# Side-chain swaps in an antibody Fv against PrtN

The starting design was an antibody Fv directed at the pyocin activator protein PrtN from Moraxellaceae. All structures and outcomes here were computed by prediction, and none was measured.

Target sequence: MNSLNSEFTLYSMLTMRYQAPVVQLEIILKDYFPHMNKQSANKRASRQDLPFPVFKSDNSQKSPYLVDLKEFSIYLYKQSQISAKDWRSLHE

Starting design: VH: QVQLVQSGAEVKKPGASVKVSCKGSGYIFIDKPIHWVRQAPGQRLEWIGEIIPQMNFAKYNQKFKGRVTLTVDISASTAYMELSSLRSEDTAVYYCARANSDDPLTKFDIWGQGTLVTVSS VL: DVVMTQSPLSLPVTPGEPASISCRSSQSLRFDDDTYLLNWYLQKPGQSPQLLIYGASNRASGVPDRFSGSGSGTDFTLKISRVEAEDVGVYYCMQGVKSPDTFGQGTKVEIK

In silico complex, binder last:
């Protein structure tokens, strides 16, 4: 399976899981980064210092940060490829 | 007691690489990011980059992009900074610093003892 | 990069006297309504830096109350109400609003 098909499959499954193409950052962090607290994540989001892009729907300070699941799927796919390469190097 | 203990001083020739280790103890290593900062003789502190163990993600000062690699070994509670293509201008004391969870970008509450890297021909 | 400018660069003091160090940034350090990402570090002779003040005005754990921070926007001040011999060293301000994190030039405090 080529990388474009794999990324699209992952994106499709994520959107089915969350029943939306865009999800609050807090929800993604609870599911995938449980060690990171909300205050820390918001400070990183304000600098675009997360490994995937985040945005707000408006300029309000109190609006939650949002994650486009297409961008998050690209991140997850890249992480899986790095780990697969490392695994193959150890077991070649 | 929370500590960061760094590897010993290094003397390198131009063009070589150096890898500095930073071992954390007394806290849950994966919970807090590690920053790297250097200080050349008589100069101000300079931020090199950050590694977030939770996300397997490193961010670099653009000045060092392409020459610096940050990694972690979570099982050994150790962070590493590798700097390649060394020049005499890279002679400095290199520090690792732990960021506090409530301000991981700026609140460096624990610092390693520093590692002197000397680059001379 | 955000430029951090400290004044003075050298500050000789007599023990028991107050000291004041200024830090100015090239752009606002405001993170939100009540928070500025401006920290102060002290590097004592032969030692690693240590955190004194975070968020412009909050003392780090174990820092004596003779140290206080203030300021907003682009102008910040560290004050030491009564300087002691153990306070000698180089004081740095640092911003974290924009990547990369940047430090001031340092202010060397010495007992005269």
């Amino acid at each position: 399976m080529n990388s474009l098909n794999s990324e699209f499959t992952l994106y499709s499954m994520l959107t089915m899981r969350y029943q939306a193409p865009v999800v609050q950052l807090e929800i993604i962090l609870k599911d995938y980064f449980p060690h990171m607290n909300k205050q820390s994540a918001n400070k990183r989001a304000s600098r675009q210092d997360l490994p995937f892009p985040v945005f707000k729907s408006d300029n309000s300070q109190k609006s939650p940060y949002l994650v486009d699941l297409k961008e998050f799927s690209i991140y997850l796919y890249k992480q899986s490829q790095i780990s697969a390469k490392d695994w193959r190097s150890l077991h070649e | 007691q929370v500590q960061l203990v760094q590897s010993g001083a290094e003397v390198k020739k131009p063009g070589a690489s150096v890898k500095v280790s930073c071992k954390g103890s007394g806290y849950i290593f994966i919970d807090k990011p590690i920053h790297w900062v250097r200080q050349a003789p008589g100069q101000r502190l300079e931020w090199i980059g950050e590694i977030i163990p939770q996300m397997n993600f490193a961010k670099y000062n653009q000045k060092f992009k392409g020459r610096v690699t940050l990694t972690v070994d979570i099982s050994a509670s150790t962070a590493y900074m590798e700097l390649s293509s060394l020049r005499s201008e890279d002679t400095a004391v290199y520090y690792c610093a732990r960021a506090n969870s409530d301000d991981p970008l700026t609140k460096f509450d624990i610092w390693g003892q520093g590692t002197l890297v000397t680059v001379s021909s | 990069d955000v430029v951090m400018t400290q004044s003075p660069l050298s500050l000789p003091v007599t023990p028991g006297e107050p000291a004041s160090i200024s830090c100015r940034s090239s752009q606002s350090l405001r993170f939100d309504d009540d928070t500025y990402l401006l920290n102060w570090y002290l590097q004592k002779p032969g030692q690693s830096p240590q955190l004194l003040i975070y968020g412009a005005s909050n003392r780090a754990s174990g820092v004596p109350d003779r140290f206080s921070g203030s300021g907003s926007g682009t102008d910040f001040t560290l004050k030491i109400s009564r300087v002691e011999a153990e306070d000698v060293g180089v004081y740095y301000c640092m911003q974290g609003v924009k990547s990369p994190d940047t430090f001031g030039q340092g202010t060397k405090v010495e007992i005269k």

Binder residues carry the prefix H: (heavy chain) or L: (light chain) and are numbered sequentially along each chain. Target residues have no prefix.

CDR-H2 supplied most of the starting interface. H:Met55 lay against Phe33, Met36, Leu50 and Pro51, flanked by H:Gln54 and H:Phe57. Salt bridges joined H:Glu50 to Arg44, H:Lys59 to Asp49 and L:Asp101 to Arg47, while L:Phe31 rested on Lys43. Each variant was compared with the working design, meaning the best one so far.

## 1. H:P33S

Should H:P33S be adopted, the prediction ran, the target would be held more weakly. H:Pro33 in CDR-H1 had only grazed Arg44, yet with serine the binder could not be placed reliably. Proline may have mattered more for supporting the loop than for direct contact.

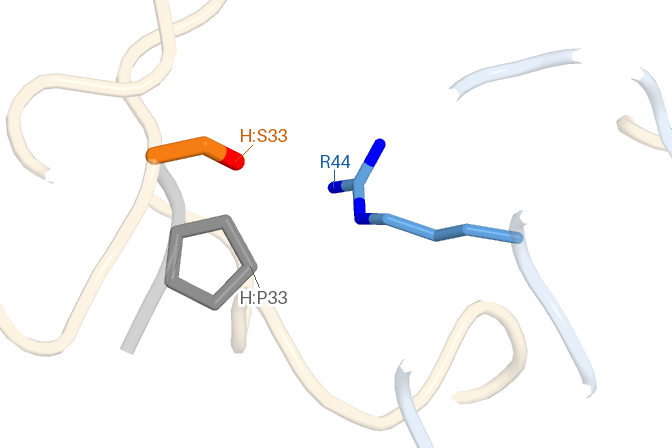
H:P33S beside Arg44, with the old side chain gray, the new one orange and the target residue blue. Only one of the repeated predictions is pictured each time, with dashes for its possible hydrogen bonds; a bond that most other predictions lack is treated as absent in the text.

## 2. H:P104S/H:L105P

When H:P104S/H:L105P was modeled, the complex was essentially unaffected. These CDR-H3 positions traded glancing contacts around Ser40 and Lys43 for equally faint ones with Gln39. The starting design stayed.

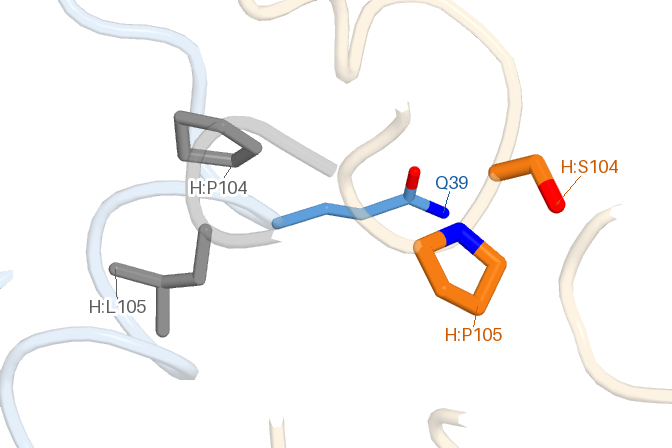
H:P104S/H:L105P near Gln39, with the old binder laid onto the new pose.

## 3. H:Q54E

For H:Q54E, the computed verdict was an improved binder. Glutamine had leaned on His35 and Met36. Glutamate lay against Phe33 and His35 and hydrogen-bonded to the backbone of His35 and Met36, while H:Ile52 gained contact with Met36. A carboxylate readily accepts bonds from backbone NH groups, which probably anchored this target loop. The swap was kept.

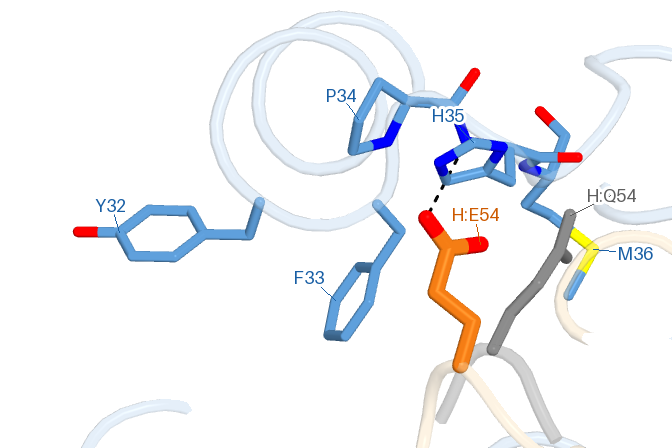
H:Q54E with the target stretch from Tyr32 to Met36.

## 4. H:I30F

The predicted call on H:I30F was reduced binding. Isoleucine had sat against His35, whereas phenylalanine hardly reached it, and H:Asp31 lost its hydrogen bond to that histidine. The larger ring apparently fitted poorly, and isoleucine stayed.

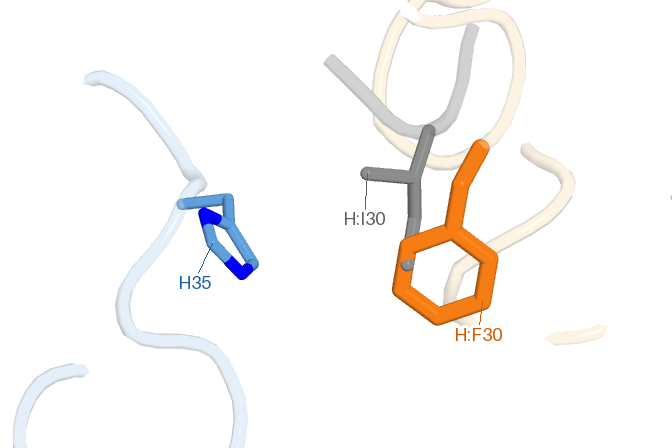
H:I30F beside His35.

## 5. H:I30Q

With H:I30Q, the target was expected to be held more weakly. Glutamine preserved isoleucine's contact with His35 and even added a hydrogen bond, so the contacts did not explain the loss. The swap was dropped.

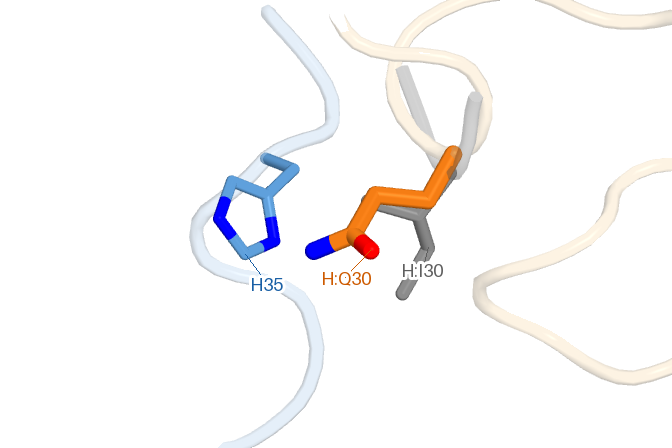
H:I30Q beside His35.

## 6. L:K98S

When L:K98S was modeled, the complex was stabilized. The CDR-L3 lysine had skirted Arg47, and serine made no lasting target contact. The benefit plausibly came from removing a positive charge near the arginine. Serine entered the working design.

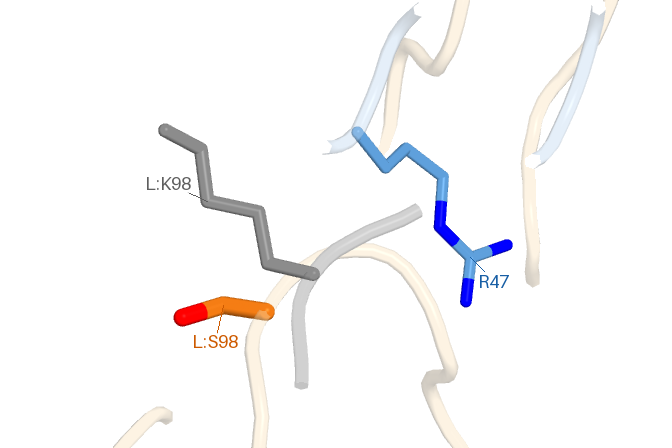
L:K98S near Arg47.

## 7. H:D31A/L:F31Y

The H:D31A/L:F31Y variant was predicted to be a better binder. Alanine replaced a hydrogen bond to His35 with simple packing, and tyrosine retained phenylalanine's contact with Lys43 but not with Arg47. Elsewhere, H:Glu54 gained a hydrogen bond to His35 and L:Asp32 a salt bridge to Lys43. Both swaps were carried forward, though neither could be credited alone.

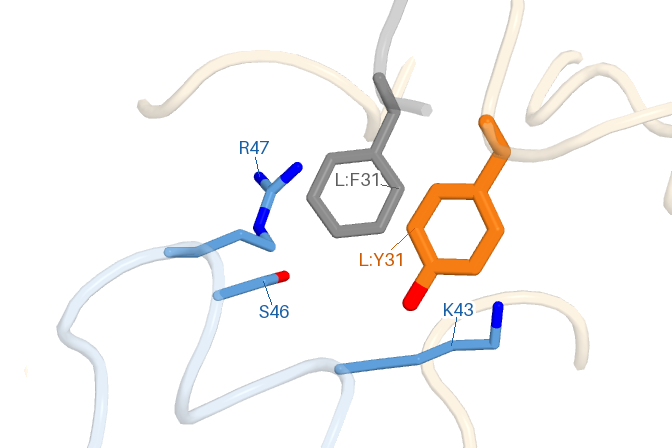
L:F31Y with Lys43, Ser46 and Arg47.

## 8. H:P33D

For H:P33D, the prediction was weaker binding. Aspartate formed a salt bridge with Arg44, which proline had scarcely met, so the contacts alone pointed the other way. As with serine, a polar replacement may have unsettled the loop. Proline stayed.

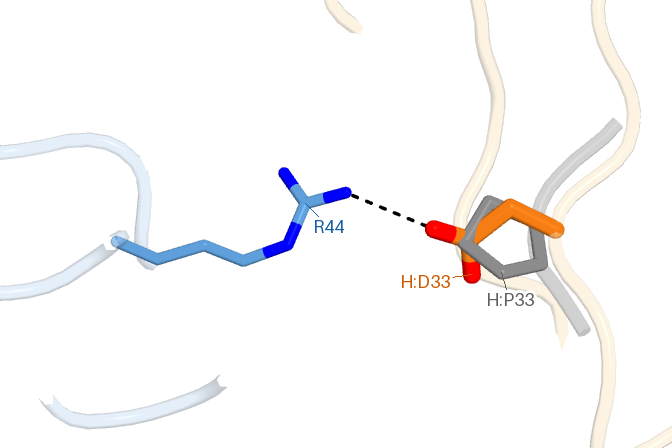
H:P33D beside Arg44.

## 9. L:G96D

Should L:G96D be adopted, the target was predicted to be held more tightly. Glycine had only brushed Arg47. Aspartate formed salt bridges with both Lys43 and Arg47, and its backbone hydrogen-bonded to Arg47, so an acid seemed well matched to this basic face of the helix.

Elsewhere, H:Lys59 bonded to the Gln48 backbone, the H:Asp102 backbone bonded to Asn37, and H:Pro104 met Gln39. The H:Glu54 and L:Asp32 interactions gained in variant 7 disappeared. The swap joined the working design.

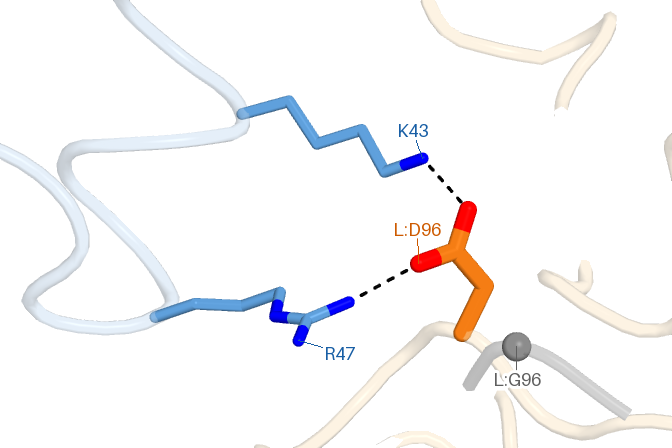
L:G96D with Lys43 and Arg47.

## 10. L:S98Q

Modeling L:S98Q left the complex about as stable as before. Serine and glutamine both lay at the fringe of Arg47, consistent with the idea that losing lysine's charge had mattered more than which neutral residue replaced it. Serine was retained.

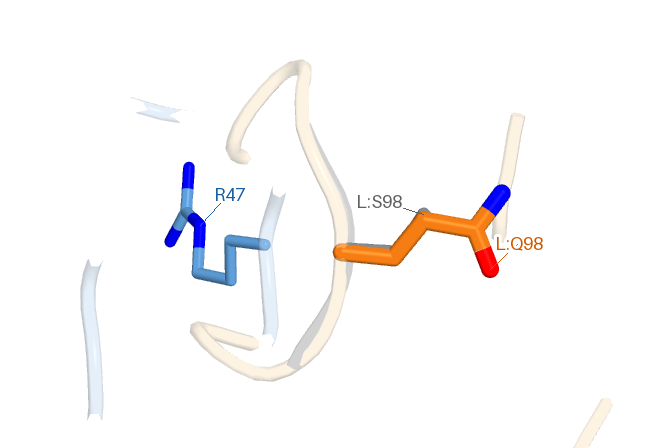
L:S98Q near Arg47.

## 11. L:Y31I

For L:Y31I, the computed verdict was an impaired binder. Tyrosine by now both rested on Lys43 and hydrogen-bonded to its backbone. Isoleucine managed only a faint contact with Gln61, and H:Lys59 lost its bond to Gln48. The shorter side chain, lacking a hydroxyl, presumably could not hold the helix. Tyrosine stayed.

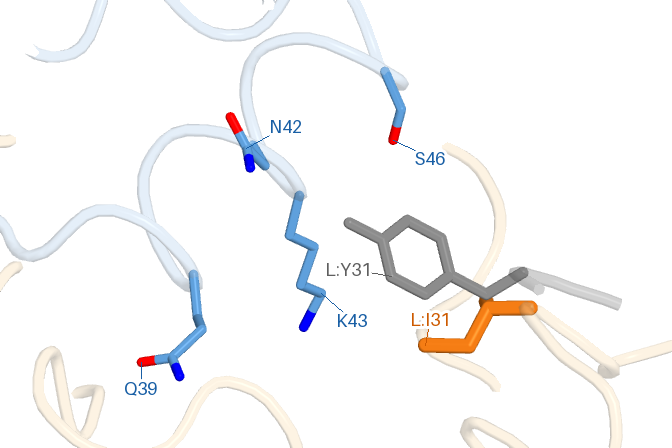
L:Y31I with Gln39, Asn42, Lys43 and Ser46.

## 12. H:E54N

The predicted call on H:E54N was greatly reduced binding. Asparagine touched and hydrogen-bonded to His35, but gave up the Phe33 contact and the bonds to the backbone of His35 and Met36. Being shorter and neutral, it probably lacked both the reach and the charge for that grip. Glutamate remained.

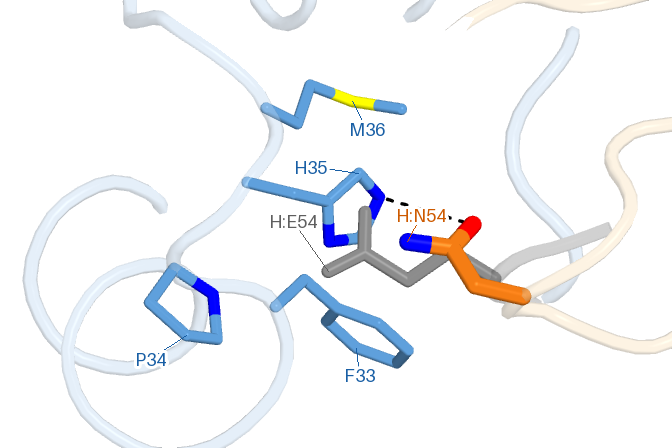
H:E54N with Phe33, Pro34, His35 and Met36.

## 13. H:P33A/L:V97L

With H:P33A/L:V97L, the target was expected to be held about equally tightly. Like their predecessors, alanine just grazed Arg44 and leucine Arg47, although L:Leu37 lost contact with Lys43. The pair was not kept. It suggested that a small nonpolar residue could stand in for H:Pro33, though alanine was never tested alone.

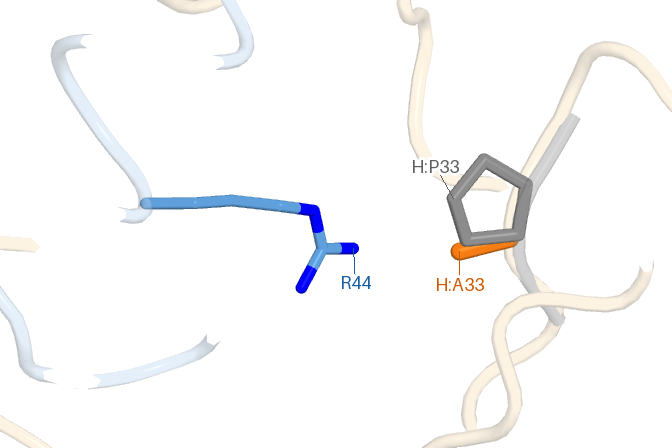
H:P33A beside Arg44.

## 14. L:Y31F/L:D96N

When L:Y31F/L:D96N was modeled, the complex was destabilized. Phenylalanine still lay on Lys43 but could not bond to its backbone. Asparagine kept the main-chain bond to Arg47 but lost the salt bridges. Among other shifts, H:Thr106 gained a bond to Lys43, while H:Lys59 let go of Gln48 and H:Pro104 of Ser40. The missing hydroxyl, the missing charge or both could have been responsible, and neither swap was kept.

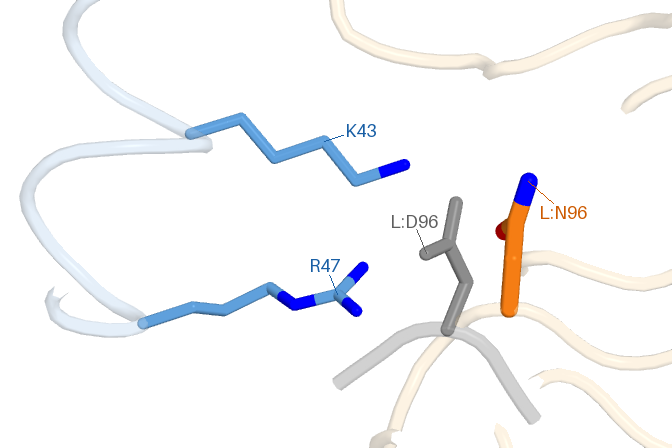
L:D96N with Lys43 and Arg47.

## 15. H:A31P/H:F57Y

The H:A31P/H:F57Y variant was predicted to be a poorer binder. Proline lost alanine's contact with His35, and H:Ile30 also came away from it, while tyrosine covered Leu50 and Pro51 as phenylalanine had. This suggested a disturbed CDR-H1, although a cost from tyrosine could not be excluded. Both swaps were dropped.

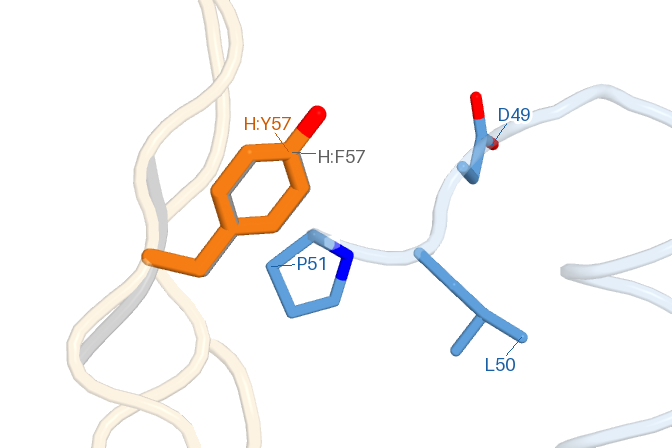
H:F57Y with Asp49, Leu50 and Pro51.

## 16. L:S99G

For L:S99G, the prediction was little change in binding. Serine had made marginal contact with Arg47 and Asp49, and glycine with Arg47 only, so there seemed little to lose. Serine stayed.

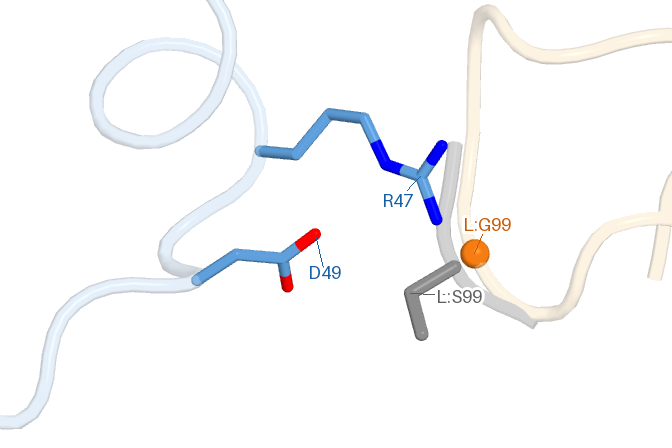
L:S99G near Arg47 and Asp49.

## 17. H:E50N

Should H:E50N be adopted, a weaker hold on the target was expected. Asparagine removed a negative charge close to Asp49, but reduced the salt bridge with Arg44 to a hydrogen bond. The attraction apparently outweighed the repulsion, and glutamate was retained.

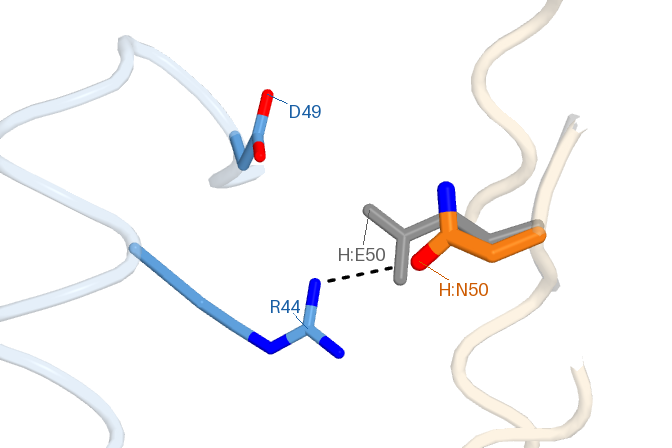
H:E50N with Arg44 and Asp49.

## The final design and what the target wanted

The best design combined H:D31A/H:Q54E/L:F31Y/L:G96D/L:K98S. It ranked far above the start, with a confidently predicted interface.

Final design: VH: QVQLVQSGAEVKKPGASVKVSCKGSGYIFIAKPIHWVRQAPGQRLEWIGEIIPEMNFAKYNQKFKGRVTLTVDISASTAYMELSSLRSEDTAVYYCARANSDDPLTKFDIWGQGTLVTVSS VL: DVVMTQSPLSLPVTPGEPASISCRSSQSLRYDDDTYLLNWYLQKPGQSPQLLIYGASNRASGVPDRFSGSGSGTDFTLKISRVEAEDVGVYYCMQDVSSPDTFGQGTKVEIK

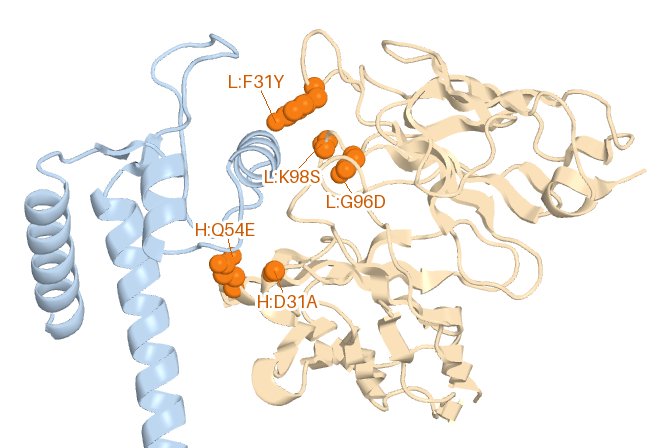
The whole final complex, with the target pale blue, the binder pale orange and the side chains that differ from the start as orange spheres.

The predictions favored well-placed acids: H:Glu54 reaching the backbone of His35 and Met36, H:Glu50 paired with Arg44, and L:Asp96 bridging Lys43 and Arg47. They also favored an aromatic ring against Lys43, as in L:Tyr31, a neutral residue in place of L:Lys98, and the aliphatic H:Ile30 against His35, where H:Ala31 also sat. H:Met55 and H:Phe57 covered the nonpolar patch around Leu50 and Pro51, and H:Lys59 and L:Asp101 supplied further salt bridges, though no variant isolated their contributions.

The predictions argued against replacing H:Glu54 or H:Glu50 with asparagine, H:Pro33 with a polar residue, H:Ile30 with phenylalanine or glutamine, or L:Tyr31 with isoleucine. A new hydrogen bond or salt bridge was not enough by itself, since the side chain apparently also had to suit the loop that carried it.